Scientist: The target is a DUF1499 domain-containing protein from a Gemmatimonadota bacterium: MTLWSALTKGAVTTAPSSDDPDLCGRTYTIPFGDVWDAVVRLTAGGLRGWKMIRWDDDTGLVEAEVHGRMLNLTSDISVSVTLDVNAQTRVDLAARKRGRWGDLGANRRRVRRFVRELDRQLNASEDQILRTGRMGSAA

The starting nanobody, numbered sequentially along its chain, is: QVQLQESGGGLVQAGGSLRLSCAASGNISRIKSMGWYRQAPGKEREFVAAILSNGFTAYADSVKGRFTISRDNAKNTVYLQMNSLKPEDTAVYYCASERGEYWGQGTQVTVSS

Predicted structure:
């Protein structure tokens, strides 16, 4: 009950434990540097509507503004790239729409699109994308 | 403390080229990556290009194929080669470190039609 209204107000976050398959983020067996480089490239100019504001090599954080095609639905999106204890590369996103009202799912779609394009730019095989959380097989 | 100093701005005709330089001094061990931003009058500052610690480069979509960022580690200097300049490239160009922690004072680039 508690988080449904917060998510519909234009804020979206990923976590490996998410119940929503579009909001699980990604865990890759791909080296941090390759994933980080792809994330920076995507946020800088690899995705329509994305404008990179700031990057931070030390913490693996990128901050961007994302503009919609219509209605000027602008969100602030951060992308985090970290290493877990198994040396696997973790990518998580947090998106928040500017203004007082929700985004009608725009940020969830932006997260999904980002993740798909990241997989594509990394040429990630299914073996290189680890299942998140404690879930068994999704297939 | 780090100081960043831009140079190389100026007036150029559309289709022309300029090369900007950003020299870093002071406690430069705190800088791992560097980039360029620009700000036209009445507009928000926008990202242009970055060069990361491993040499990887990234570009805003509006400058891809026309601008090239490079680094000379021996001189602690980052360059922005700007080719095929357009009037919409007119702006003050700022050099910045990662996180936007350190900024230069800016250099004016004016592209006439």
């Amino acid at each position: 009950m508690t988080l449904w209204s917060a998510l519909t107000k234009g804020a979206v976050t990923t976590a490996p434990s998410s119940d929503d398959p579009d909001l699980c983020g990604r865990t890759y067996t791909i080296p941090f540097g390759d994933v980080w480089d792809a994330v920076v490239r995507l946020t800088a100019g690899g995705l329509r509507g994305w404008k990179m504001i700031r990057w931070d090599d030390d913490t693996g954080l990128v901050e961007a503004e994302v503009h919609g095609r219509m209605l000027n639905l602008t969100s602030d999106i951060s992308v985090s790239v970290t290493l877990d204890v198994n040396a696997q590369t973790r990518v998580d996103l947090a998106a928040r729409k500017r203004g007082r009202w929700g985004d009608l799912g725009a940020n969830r779609r932006r997260v999904r699109r980002f993740v798909r394009e990241l997989d594509r730019q990394l040429n990630a095989s299914e073996d290189q994308i680890l299942r998140t959380g404690r879930m068994g097989s999704a297939a | 403390q780090v100081q960043l100093q831009e140079s190389g701005g100026g007036l150029v005709q559309a289709g022309g080229s300029l090369r900007l330089s950003c020299a870093a001094s002071g406690n430069i061990s705190r800088i791992k990556s560097m980039g360029w931003y620009r700000q036209a009058p009445g507009k928000e500052r926008e990202f242009v290009a970055a060069i990361l610690s491993n040499g990887f480069t990234a570009y805003a979509d509006s400058v891809k194929g026309r601008f090239t960022i490079s680094r000379d580690n021996a001189k602690n200097t980052v360059y922005l080669q700007m080719n095929s300049l357009k009037p919409e490239d007119t702006a003050v160009y700022y050099c910045a470190s990662e996180r936007g922690e350190y900024w230069g004072q800016g250099t004016q680039v004016t592209v006439s039609s």

Colleague: Every structure and binding outcome here is predicted rather than measured.

Scientist: What does S33->F/S53->G do to the nanobody?

Colleague: It makes binding far less likely, by the model. In the starting design, S33 in CDR1 hydrogen-bonds to target W55 and D57, while S53 in CDR2 only grazes D57. The candidate has no reliable placement, but phenylalanine cannot make serine's side-chain hydrogen bonds and may crowd the site.

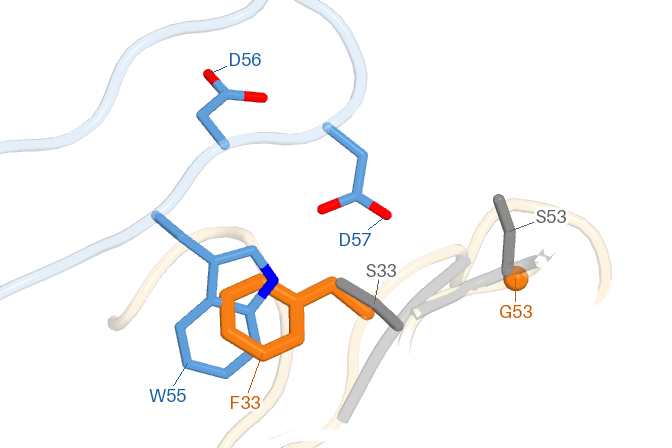
S33->F/S53->G overlaid on the earlier pose, with old side chains gray, new ones orange and target W55, D56 and D57 blue. Only one of the repeated predictions is pictured each time, with dashes for its possible hydrogen bonds; only those that persist from model to model count as bonds in the text.

Scientist: How about M34->I/A58->M?

Colleague: This candidate is also predicted to be far less likely to bind. Binder M34 hardly reaches target W55, and A58 in CDR2 rests against target V40. Methionine may be too long for that spot, though without a dependable pose neither substitution can be singled out.

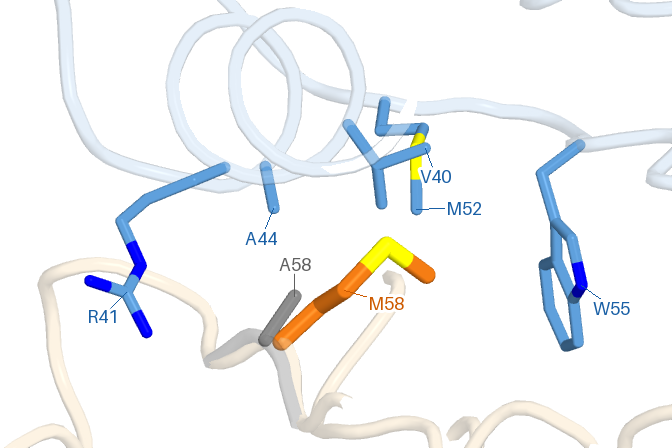
A58->M overlaid on the earlier pose, near target V40, R41 and A44.

Scientist: And L52->I/G100->D?

Colleague: Binding becomes much less likely in the model, which finds no convincing arrangement. Binder L52 lies against target V40 and W55, while G100 in CDR3 has no steady partner. Isoleucine's branching might fit poorly, or aspartate might be repelled by the target's acidic D56 to D58 stretch.

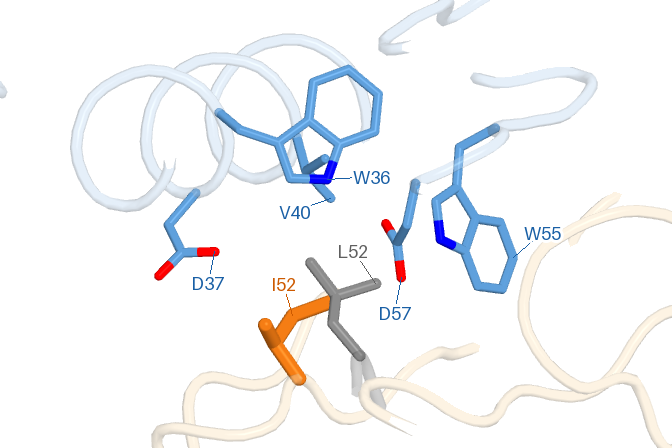
L52->I beside target D37, V40 and W55.

Scientist: What happens with S33->H/A50->Y?

Colleague: The model rates it far less likely to bind and cannot place it confidently. Binder S33 and A50 both sit against target W55. I infer that these small side chains leave room for the tryptophan, which added rings would take away.

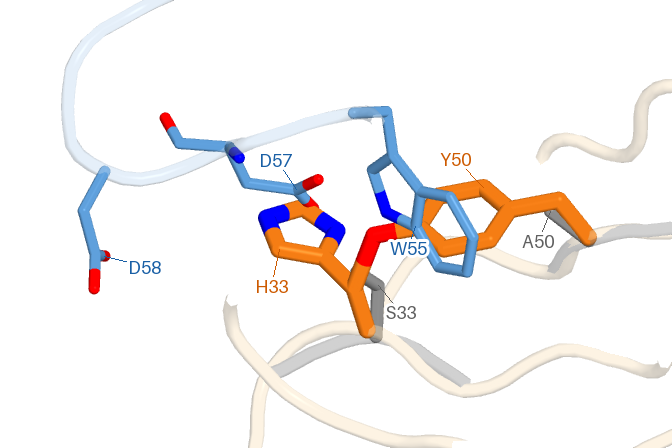
S33->H/A50->Y overlaid on the earlier pose, with target W55, D57 and D58.

Scientist: What about S33->L/F56->I?

Colleague: Predicted binding is again far less likely, with no trustworthy pose. Leucine removes the hydroxyl at binder position 33, and isoleucine replaces a CDR2 ring lying against target D37 and R41. Losing serine's hydrogen bonds is a plausible cause.

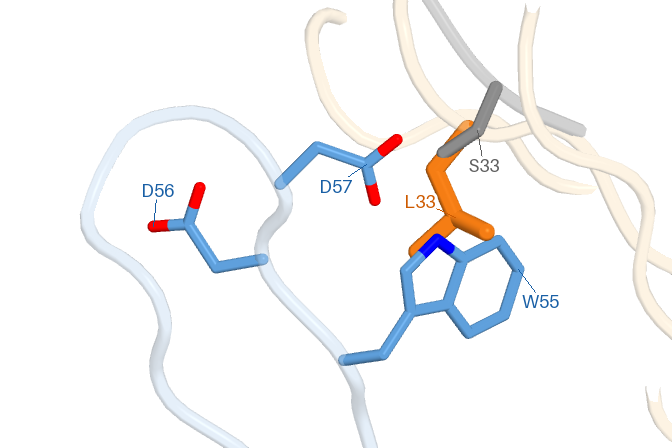
S33->L overlaid on the earlier pose, with target W55, D56 and D57.

Scientist: How does M34->L/N54->S fare?

Colleague: It is far more likely to bind, by the model, and becomes the current lead. Binder L34 still only brushes target W55, and S54 hydrogen-bonds to target D37 as asparagine did. Binder L52 gains contact with D37, and a hydrogen bond from binder D61 to the target's G46 backbone replaces one from binder K64 to target G45. The shorter serine may let CDR2 settle closer, but these modest shifts don't fully explain so large a gain.

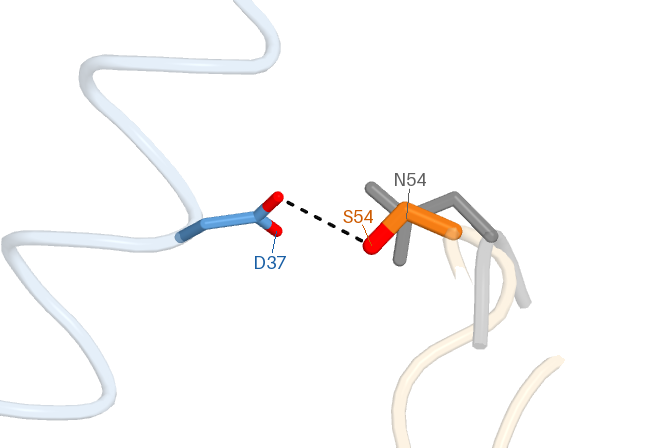
N54->S beside target D37.

Scientist: From that lead, what does G35->Q/R99->G give?

Colleague: A candidate far less likely to bind, whose modelled position is uncertain. Binder R99 in CDR3 pairs its backbone with target W55 and forms salt bridges with target D56 and D58. Glycine cannot form those bridges. Meanwhile, binder G35 just grazes W55, so glutamine could intrude there. Either substitution might be responsible.

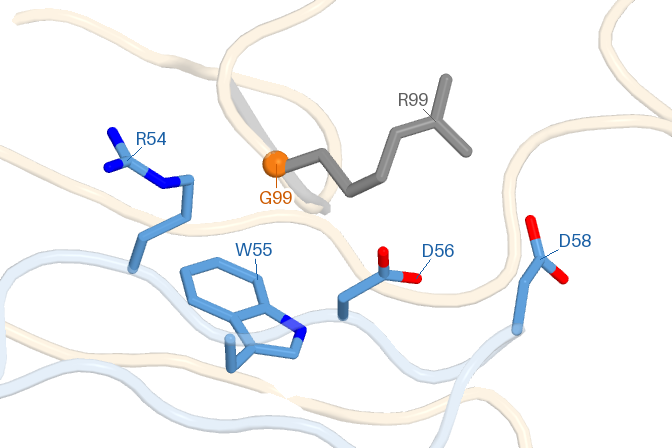
R99->G overlaid on the earlier pose, with target W55, D56 and D58.

Scientist: And S33->Y/L52->G?

Colleague: The predicted chance of binding falls sharply, and no clear pose emerges. Tyrosine puts a ring in place of the small, hydrogen-bonding S33, while glycine removes the side chain covering target D37, V40 and W55. That could crowd one spot and hollow out another.

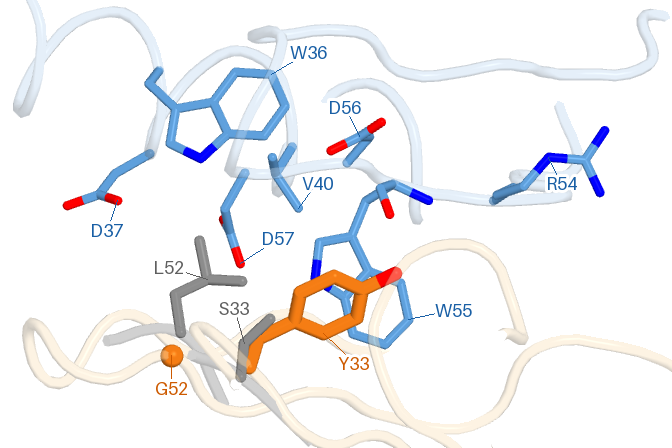
S33->Y/L52->G overlaid on the earlier pose, with target D37, V40, W55 and D57.

Scientist: What comes of S33->T/Y59->W?

Colleague: The model finds binding far less likely. Binder T33 keeps the hydrogen bond to target W55 but loses the one to D57. Binder Y59 only skimmed target A44 and G45, whereas W59 leans on target R41. Binder L52 also loses contact with W55, and D61 its bond to target G46. Even one extra methyl at position 33 may disturb the fit, though the new tryptophan could too.

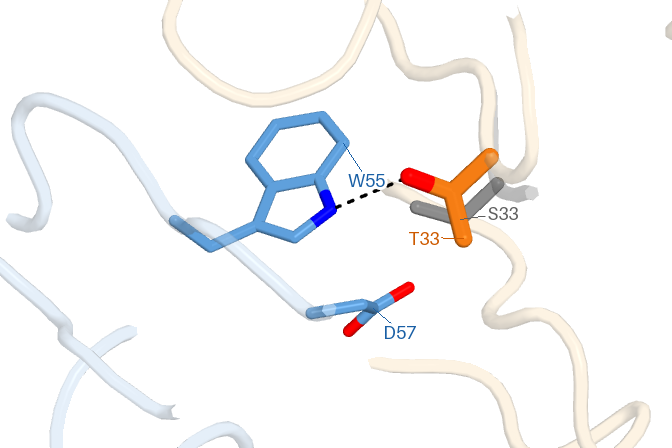
S33->T beside target W55 and D57.

Scientist: What does the model make of E98->S/G100->L?

Colleague: This candidate is more likely to bind and takes over as the current lead. Binder E98 held a negative charge near target D57 and D58. Serine removes it and hydrogen-bonds to the backbone of target W55 and D57. Binder L100 now lies against target R54, where glycine had no lasting contact. Less repulsion, new bonds and added packing may all contribute.

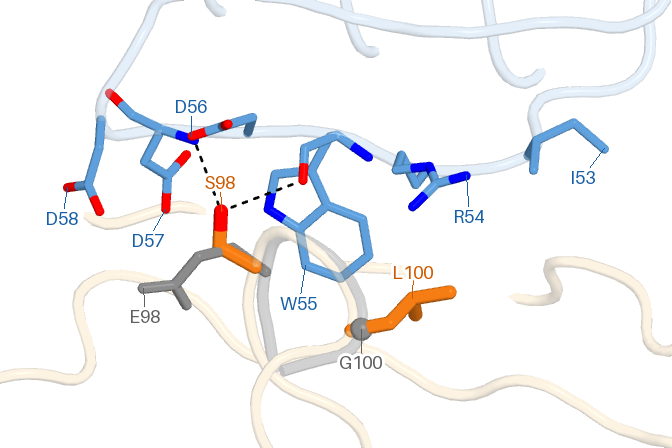
E98->S/G100->L with target R54, W55, D57 and D58.

Scientist: Building on that, how about S98->R/R99->G?

Colleague: Binding is far less likely in the prediction. Binder R98 gains a salt bridge to target D58 but gives up serine's bonds to the target backbone. Binder G99 keeps the backbone pairing with target W55 and adds a bond to target R54, while losing arginine's salt bridges. Opposite charge at position 98 seems a poor replacement for serine's close fit.

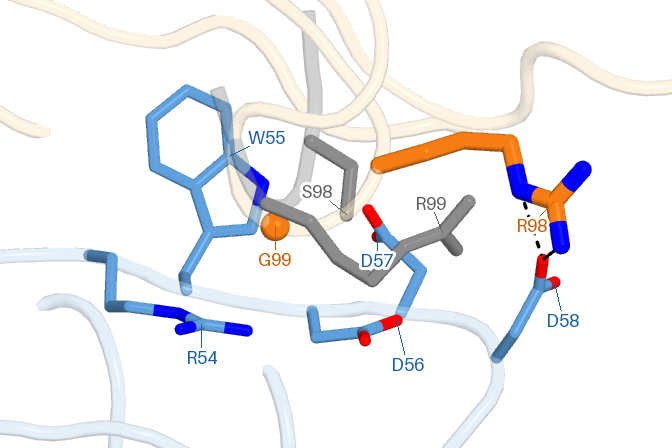
S98->R/R99->G with target R54 through D58.

Scientist: And A50->V/L52->V?

Colleague: By the model, it is much less likely to bind. Binder V50 still touches target W55, but V52 loses leucine's packing against target D37 and V40. The binder's framework F47 also loses contact with W55. Valine may be too short at 52, too bulky at 50, or both.

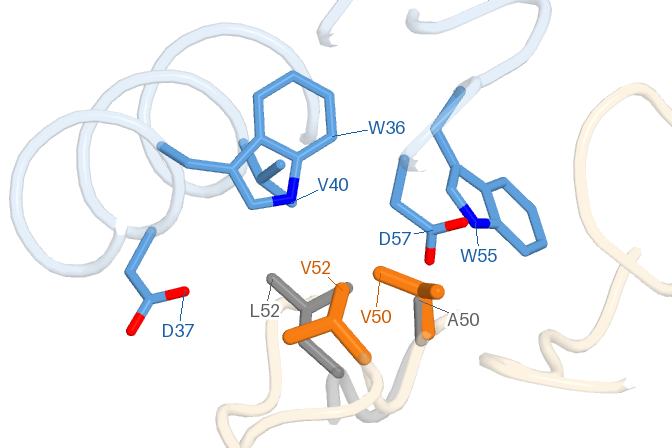
A50->V/L52->V with target D37, V40 and W55.

Scientist: What happens with F56->A/R99->G?

Colleague: It comes out more likely to bind in the model, so it is now the current lead. Binder A56 keeps contact with target D37 but lets go of R41. Binder G99 loses the salt bridges yet retains its backbone bond to target W55. Elsewhere, binder L52 regains contact with W55, and S98 adds a hydrogen bond to target D57. The bridges appear dispensable here, suggesting that the earlier setbacks with R99->G owed more to its partner substitutions or its surroundings.

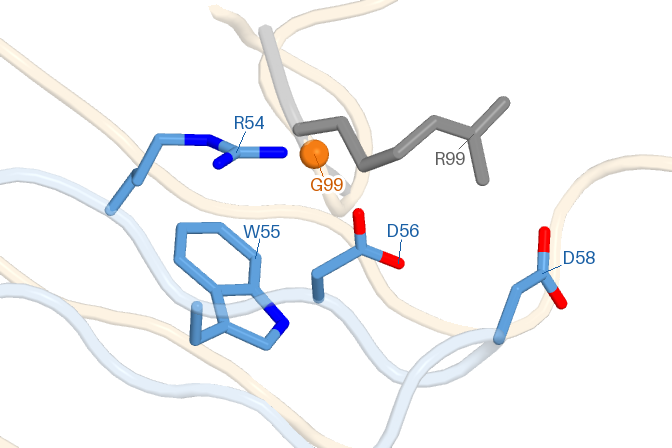
R99->G with target R54, W55, D56 and D58.

Scientist: How does L34->T/A58->L compare?

Colleague: Its modelled likelihood of binding is far lower. Binder position 34 still scarcely meets target W55, and L58 touches target V40 and R41 as alanine did, but binder L52 loses V40. A larger residue at 58 may displace it, which would fit the methionine result, although both candidates also change position 34.

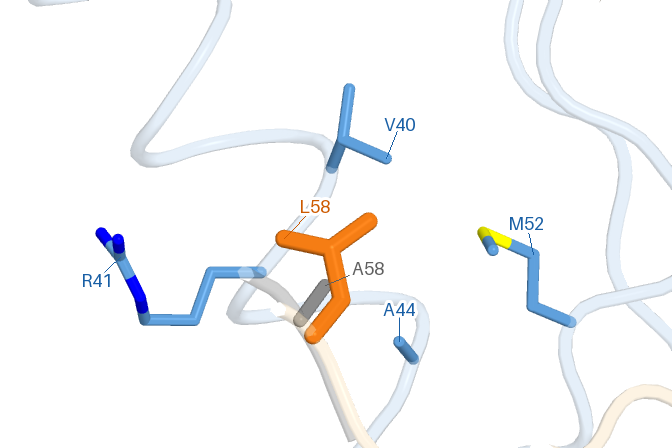
A58->L with target V40, R41, A44 and M52.

Scientist: And S97->L/G99->R?

Colleague: That is less likely to bind, by the model, so the current lead stands. Binder R99 restores the salt bridges to target D56 and D58, and L97, like serine, barely reaches target W55. However, binder S98 loses its bond to the W55 backbone, L52 its contact with W55, and Y37 its packing against target I53. The bridges apparently don't compensate.

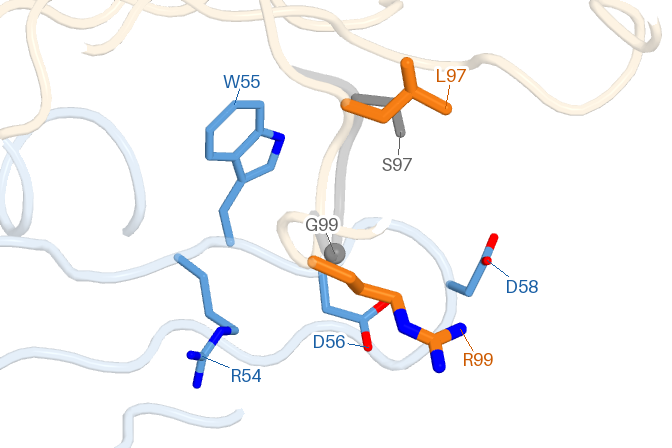
S97->L/G99->R with target R54, W55, D56 and D58.

Scientist: Which design is best overall?

Colleague: The one carrying M34->L/N54->S/F56->A/E98->S/R99->G/G100->L. It has a confidently predicted interface and, by the model, is far more likely to bind than the start: QVQLQESGGGLVQAGGSLRLSCAASGNISRIKSLGWYRQAPGKEREFVAAILSSGATAYADSVKGRFTISRDNAKNTVYLQMNSLKPEDTAVYYCASSGLEYWGQGTQVTVSS

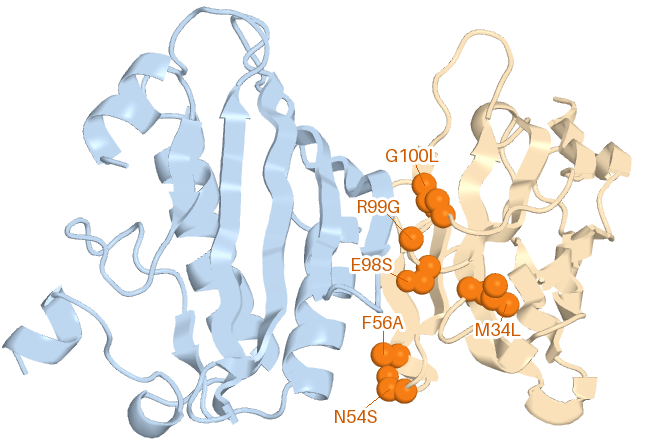
The final complex, with the target pale blue, the binder pale orange and side chains that differ from the start as orange spheres.

Scientist: So what does this target want from a binder?

Colleague: The predictions favor a close fit around target W55, formed by the binder's aromatic Y37 and F47, small A50 and S33, and L52, which also reaches target D37 and V40. Serine at 33 supplies hydrogen bonds to target W55 and D57. Facing the target helix, they favor a short polar residue at binder position 54 and alanines at 56 and 58. In CDR3, they favor a small, neutral hydrogen-bonding residue at 98, backbone pairing at 99, and leucine at 100 against target R54.

Because substitutions come in pairs, each preference is an inference. Still, the predictions argue against added bulk at binder positions 33, 35, 50 and 58, against replacing L52, and against a charge at 98, even one that gains a salt bridge.